User: How does a nanobody hold a site that mixes greasy helical side chains, an exposed loop and a strand bearing opposite charges? The target is the antibiotic biosynthesis monooxygenase of Planosporangium mesophilum.

Target sequence: MTGVTTPTGRDHDLLTIIAALRAKPGKEQQLRQAAEAVVEPTRHEEGCIAYHLHQAIDDPTVFYFYENWAGPEALDAHMKTPHFQNFVATANDLLAGPIDIQRLRRIT

Starting nanobody: EVQLVESGGGLVQAGGSLRLSCAASGSISSIDTVGWYRQAPGKQRVVVASILFGIPFYYSNSVKGRFTISRDNAKNTVYLQMNSLKPEDTAVYYCWLKDRYNRNYWGQGTQVTVSS

Predicted starting complex, target first:
């Protein structure tokens, strides 16, 4: 009962991100390729707990990243990586609008 | 808490330039996204340009190559440099930001009028 393992086991340690991307019509495959290229390098970042790319089942222009980070500092570091910077440079001409970012705290 | 104050709007002839400023009060380091929207008469408010995580990220097709978004962290200010202005750019321009707590803040808007 008293053997508290770590403070890092608390619900507040995890930062969840859902990022929604929409491709311009006809640019779905190019956006997918650019987004896929960021996945493996991101998973090797120290504070990356989960990083998964999804495509909407009924709309091929819509993609989601589901991400879990050790904390906001890990996400800040991710934004400075060469692989993220390259994605930003590539995606601007492929997206139909800005990326929608939601920060979440996991409850369960 | 963040408050946004826009400035730099006005009347300008087609082909001219304006620079809009948006001064943010509060902790700008907690901002995930900041950008500019515009609303032309009788139209819906639409995105013009945005900075995601401090990086200029998106420009609408209608302004790409003519408008530049930038941020001065020391002044907590976001700029929209508007060059080669066209009558179609006439609108109220709104500064917008979204913080790390998913809260949206809007400025009061500044009128830009481009005469032919």
């Amino acid at each position: 009962m008293t053997g508290v393992t770590t403070p890092t086991g608390r619900d507040h340690d995890l930062l969840t991100i859902i990022a929604a991307l929409r491709a311009k019509p006809g640019k779905e495959q190019q956006l997918r390729q650019a987004a896929e290229a960021v996945v493996e390098p991101t998973r090797h970042e120290e504070g990356c707990i989960a990083y998964h790319l999804h495509q909407a089942i009924d709309d091929p222009t819509v993609f989601y990243f589901y991400e879990n980070w050790a904390g906001p500092e890990a996400l800040d570091a991710h934004m400075k990586t060469p692989h993220f910077q390259n994605f930003v440079a590539t995606a601007n001409d492929l997206l139909a609008g800005p990326i929608d970012i939601q920060r979440l705290r996991r409850i369960t | 808490e963040v408050q946004l104050v826009e400035s730099g709007g006005g009347l300008v002839q087609a082909g001219g330039s304006l620079r809009l400023s948006c001064a943010a009060s509060g902790s700008i380091s907690s901002i995930d996204t900041v950008g500019w929207y515009r609303q032309a008469p009788g139209k819906q408010r639409v995105v013009v340009a945005s900075i995601l995580f401090g990086i200029p990220f998106y420009y609408s097709n209608s302004v790409k190559g003519r408008f530049t978004i930038s941020r001065d962290n020391a002044k907590n200010t976001v700029y929209l440099q508007m060059n080669s202005l066209k009558p179609e750019d006439t609108a109220v321009y709104y500064c917008w930001l979204k913080d790390r707590y998913n809260r949206n803040y809007w400025g009061q808007g500044t009128q830009v009028t481009v005469s032919s």

Model: It needs nonpolar bulk and well-placed polar partners. The binder's CDR2 covers the target's helical L75, M79, F84 and V88 and its loop from L95 to I99. On the strand, binder D32 forms a salt bridge with target R103, and binder K98 with target D100. Numbering is sequential along each chain, rather than following an antibody scheme. All structures and effects here are computed, and none is confirmed by experiment.

User: Each candidate is built on the incumbent, the best design so far. What does Y to W at position 58, in CDR2, do?

Model: Predicted binding is improved. Tyrosine lies against target A96, G97 and P98 and hydrogen-bonds to the A96 backbone. Tryptophan loses that bond but covers the same residues, so its broader ring probably suits this exposed loop. W58 is carried forward.

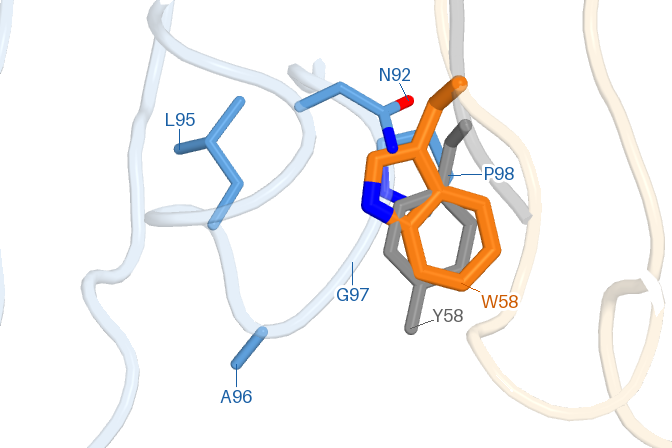
Y to W at position 58 beside target A96, G97 and P98, with the old side chain gray, the new one orange and target residues blue. These views use one predicted model apiece and draw its polar contacts as dashes; the description keeps to bonds found in a majority of the models.

User: And D to E at position 32, in CDR1?

Model: The modelled interaction gets weaker. Aspartate forms a salt bridge with target R103, whereas glutamate only grazes it, and binder R100 loses its contact there too. The extra carbon seems to misplace the charge. D32 stays.

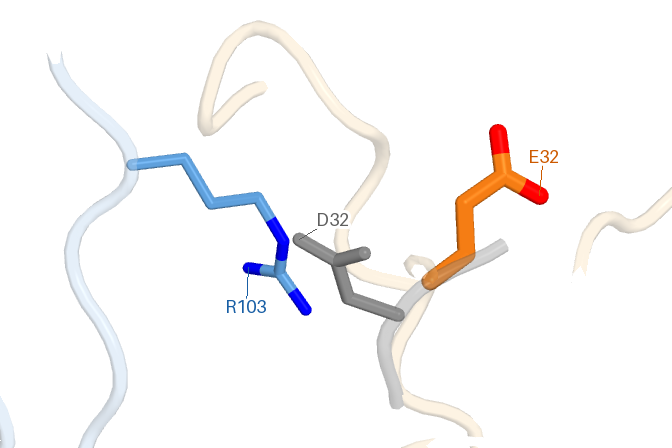
D to E at position 32 near target R103.

User: What about D to Y at position 32 with F to L at position 57, in CDR2?

Model: Predicted binding is about unchanged. The salt bridge goes, but binder I31 and T33 gain hydrogen bonds to target R103. L57 leaves target V88, L95 and I99 for F84. Gains may offset losses in this rearranged interface, and the incumbent stands.

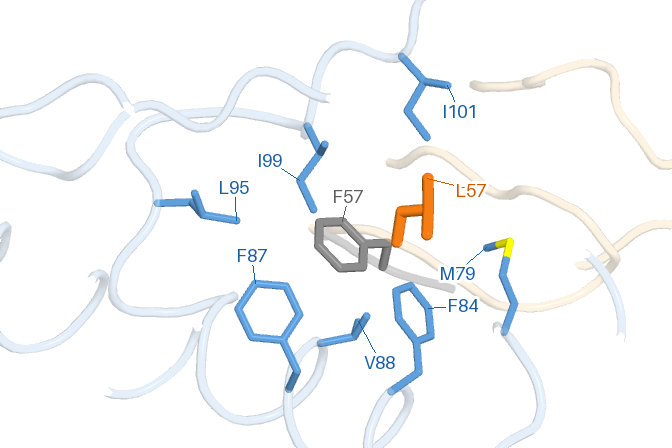
F to L at position 57 among target F84, V88, L95 and I99.

User: How does W to Q at position 58 fare?

Model: It is predicted to bind much worse. The ring covering target A96 to P98 is gone, and no reliable pose emerges, so glutamine's contacts are unknown. W58 is kept.

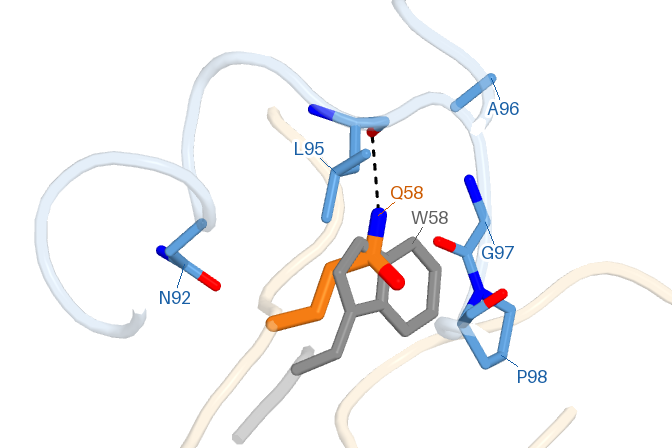
W to Q at position 58 by target A96, G97 and P98.

User: S to A at position 50, in CDR2?

Model: The modelled interaction holds steady. Both small side chains touch target P98, which suggests the hydroxyl adds little. The incumbent keeps serine.

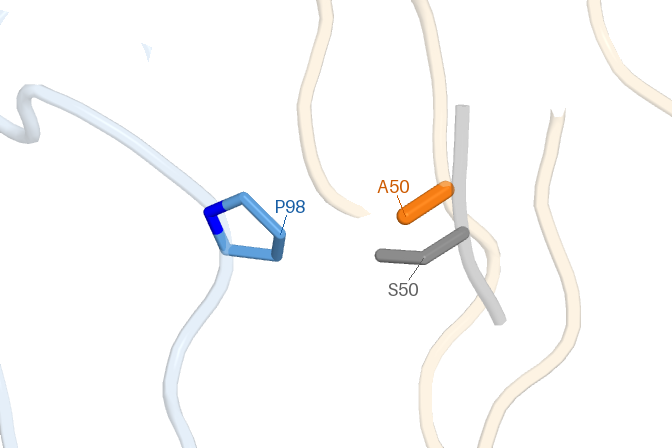
S to A at position 50 next to target P98.

User: What follows from I to P at position 55, also in CDR2?

Model: Predicted binding hardly moves. In the incumbent, isoleucine just brushes target M79, F84 and Q85, and proline makes no lasting contact. Binder P56 gains target V88 and A89, while binder F57 trades its nonpolar contacts for a backbone hydrogen bond to target N92. This apparently even exchange is not adopted.

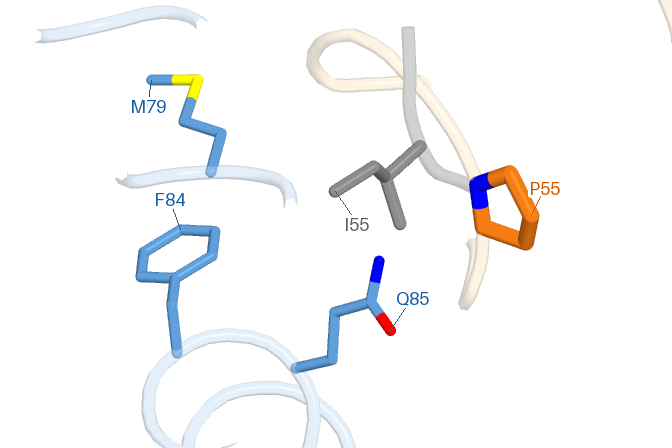
I to P at position 55 near target M79, F84 and Q85.

User: Take W to F at position 58 with Y to K at neighbouring position 59.

Model: Predicted binding is sharply reduced, and the candidate is dropped. The incumbent's W58 covers the target loop and its Y59 backbone bonds to target N92. The new pair yields no trustworthy pose, and neither replacement can be singled out.

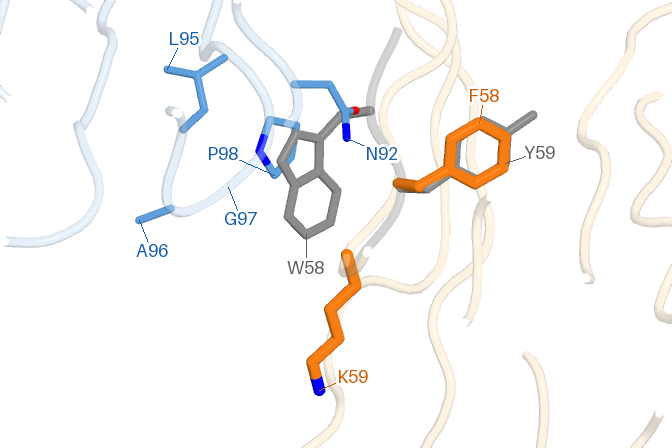
W to F at position 58 and Y to K at position 59, laid onto the earlier design's pose by target N92 and L95 to P98.

User: R to K at position 100, in CDR3?

Model: It is predicted to bind about as well. Either residue rests against target R103, putting two positive charges close together, so little changes chemically. The incumbent remains.

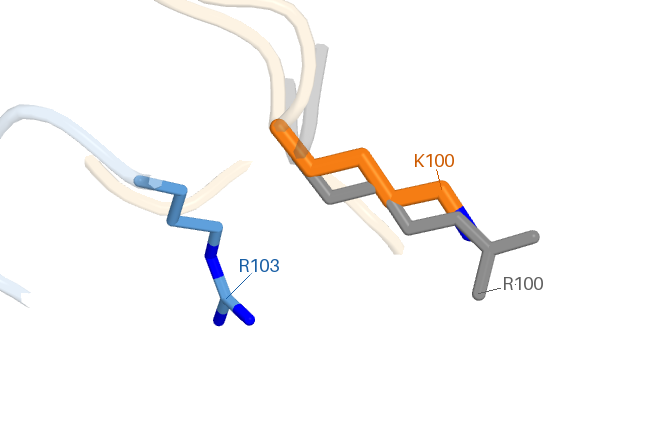
R to K at position 100 beside target R103.

User: And T to L at position 33, in CDR1, with R to S at position 100?

Model: The modelled interaction gets stronger. Threonine has no stable contact, whereas leucine reaches target D100 and I101. Serine still touches target R103 without bringing a like charge, and binder N102 now leans on R103 too. Added nonpolar contact or eased repulsion could be responsible, and both replacements are carried forward.

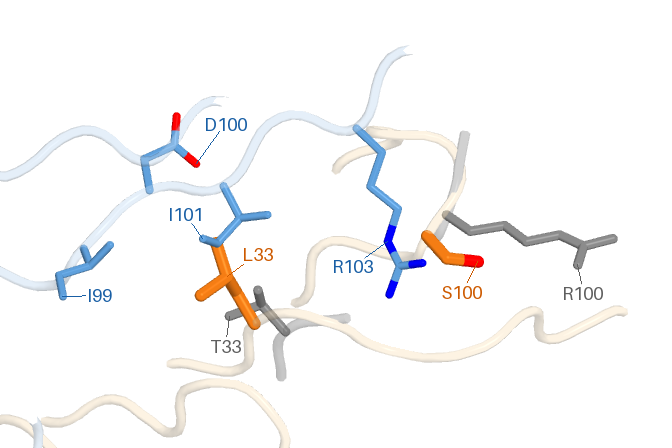
T to L at position 33 and R to S at position 100 along target D100, I101 and R103.

User: What about N to Q at position 104, in CDR3?

Model: This candidate is predicted to bind better and becomes the incumbent. Neither amide touches the target consistently, so the contacts do not explain the gain.

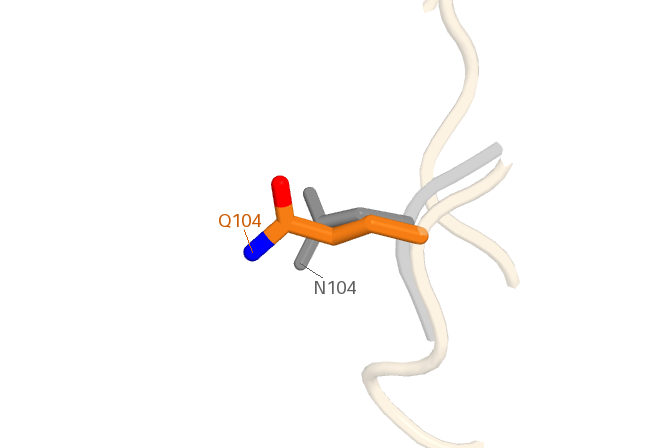
N to Q at position 104, with no target residue close enough to draw.

User: Suppose W to Q at position 58 comes with Q to T at position 104.

Model: Predicted binding falls steeply. By now W58 touches target N92 as well as A96 to P98, and hydrogen-bonds to the L95 backbone. Glutamine bonds to N92, L95 and G97 but lies against only G97, while position 104 stays out of contact. Since Q58 also fares badly alone, lost ring surface is the likely cause. Neither replacement is kept.

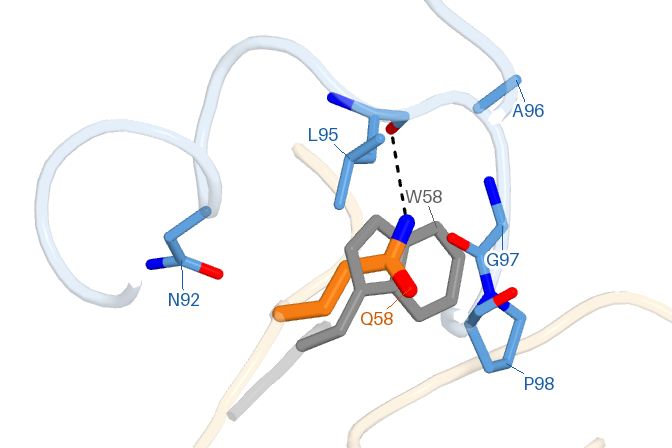
W to Q at position 58 against target N92 and L95 to P98.

User: L to I at position 33 with N to T at position 102, in CDR3?

Model: The modelled interaction gets much weaker, so the incumbent stays. Isoleucine still meets target D100 and I101. Threonine retains target Q102 but loses asparagine's contact with R103 and its hydrogen bond to that backbone. This loss is a plausible cause, though the two replacements are not separated.

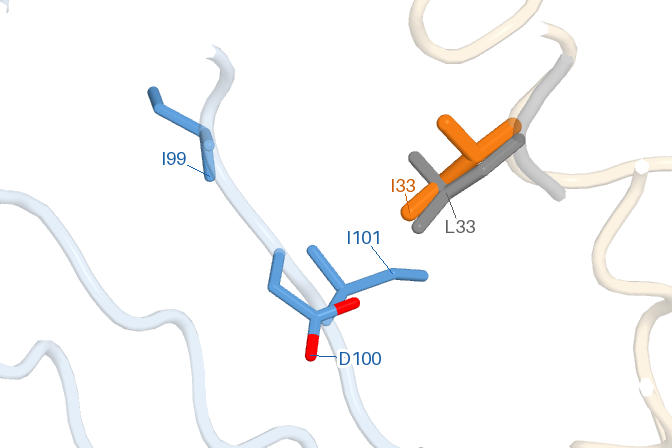
L to I at position 33 beside target D100 and I101.

User: What does D to N at position 32 do?

Model: Predicted binding is greatly reduced. Asparagine touches target R103 and hydrogen-bonds to it, but cannot form a salt bridge. With shape nearly preserved, the charge appears important in this incumbent, which keeps D32.

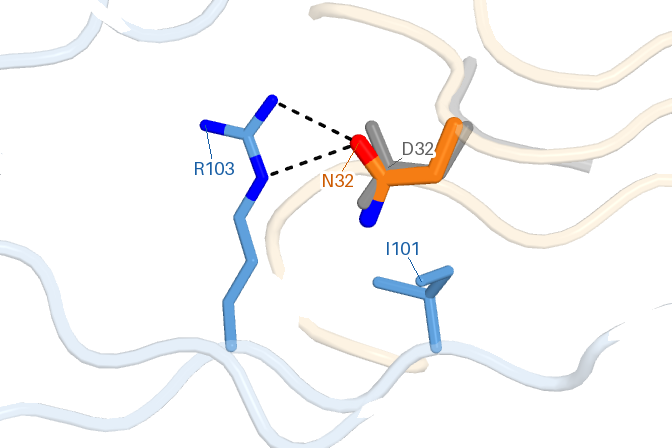
D to N at position 32 near target I101 and R103.

User: S to L at position 100?

Model: It is predicted to bind far worse and is set aside. Both residues touch target R103, so the contacts offer no clear reason. A branched, greasy group may sit poorly beside that charge.

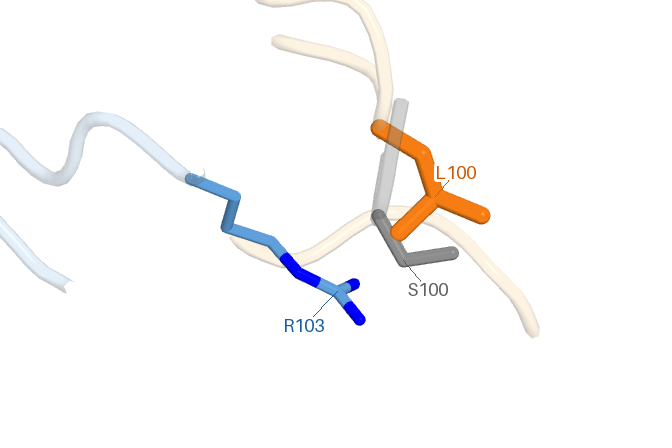
S to L at position 100 beside target R103.

User: How about F to R at position 57 with K to Y at position 98, in CDR3?

Model: Predicted binding drops heavily, with no dependable pose. The candidate gives up the F57 ring against target V88, L95 and I99. It also removes K98, which pairs with target D100 and hydrogen-bonds to Q102 and the I101 backbone. Either loss could matter, and the incumbent stands.

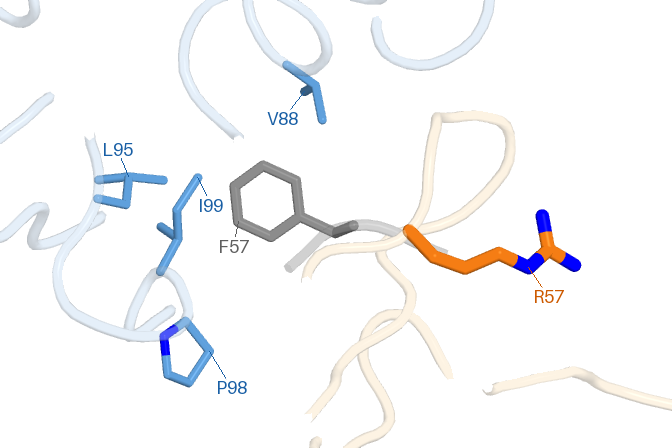
F to R at position 57 by target V88, L95 and I99.

User: And F to E at position 57, again with K to Y at position 98?

Model: Here too the modelled interaction is far weaker, the pose is unresolved, and nothing is kept. Either charge may be unwelcome in the nonpolar patch that F57 fills, but the shared loss of the lysine's salt bridge could equally explain both results.

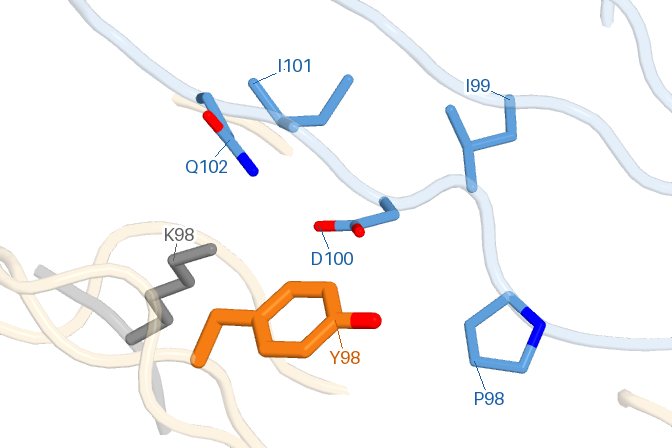
K to Y at position 98 near target D100, I101 and Q102.

User: D to G at position 32 with S to L at position 100?

Model: Predicted binding is strongly reduced. Glycine gives up the salt bridge and scarcely reaches target R103. Leucine still touches that arginine, but binder N102 no longer lies against it. L100 alone causes a large drop, so glycine's share is unclear. The incumbent is retained.

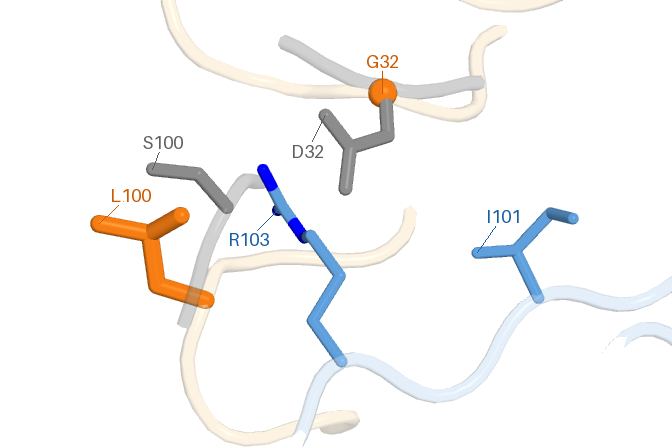
D to G at position 32 and S to L at position 100 near target I101 and R103.

User: W to H at position 58?

Model: It is predicted to bind much worse. Of tryptophan's contacts, histidine keeps only target G97, and binder L33, S50 and L52 each lose a contact too. The smaller, more polar ring seems unable to seat the loop, so W58 stays.

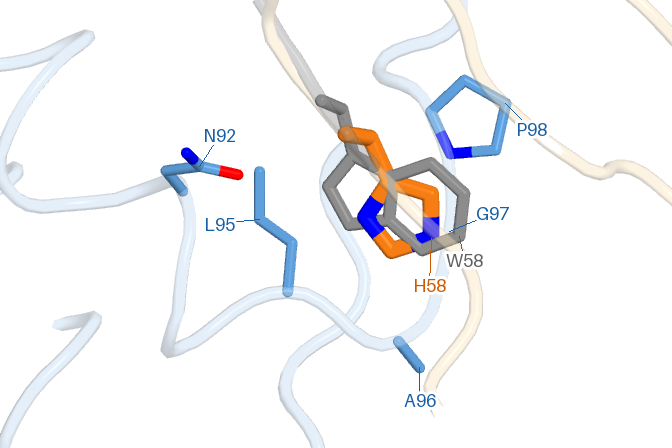
W to H at position 58 beside target N92 and L95 to P98.

User: S to E at position 100?

Model: Predicted binding is essentially unchanged. Glutamate touches target R103 as serine does, with no salt bridge despite the opposite charge. Serine is kept.

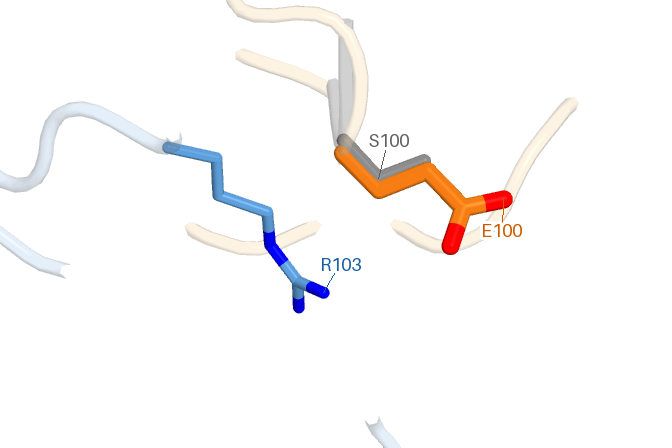
S to E at position 100 next to target R103.

User: Which design comes out best, and what does this target want?

Model: The best carries T to L at position 33, Y to W at position 58, R to S at position 100 and N to Q at position 104. It is predicted to bind far better than the start, with a confidently modelled interface.

Final nanobody: EVQLVESGGGLVQAGGSLRLSCAASGSISSIDLVGWYRQAPGKQRVVVASILFGIPFWYSNSVKGRFTISRDNAKNTVYLQMNSLKPEDTAVYYCWLKDSYNRQYWGQGTQVTVSS

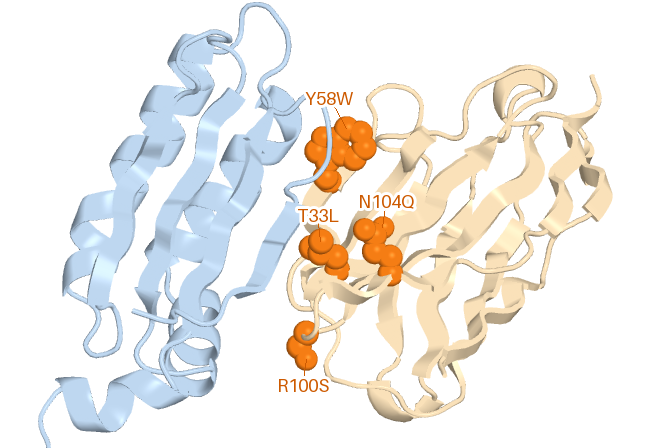
The whole final complex, with the target pale blue, the binder pale orange and side chains that differ from the start as orange spheres.

The predictions favor a broad aromatic ring at binder position 58, with tryptophan the best of those tried over the target loop. Binder L52, F53 and F57 cover the nonpolar patch, and L33 adds contact with the strand, although its benefit is never isolated.

Along that strand they favor aspartate at binder position 32 for target R103, and a polar residue such as serine or glutamate at binder position 100. Binder K98 and N102 look worth keeping for their polar bonds, though each is replaced only in combination. Q104 is favored for unexplained reasons, while positions 50 and 55 tolerate the replacements tried.

The predictions argue against glutamine or histidine at binder position 58, glutamate or asparagine at 32, leucine at 100, and a charge at 57 combined with tyrosine at 98.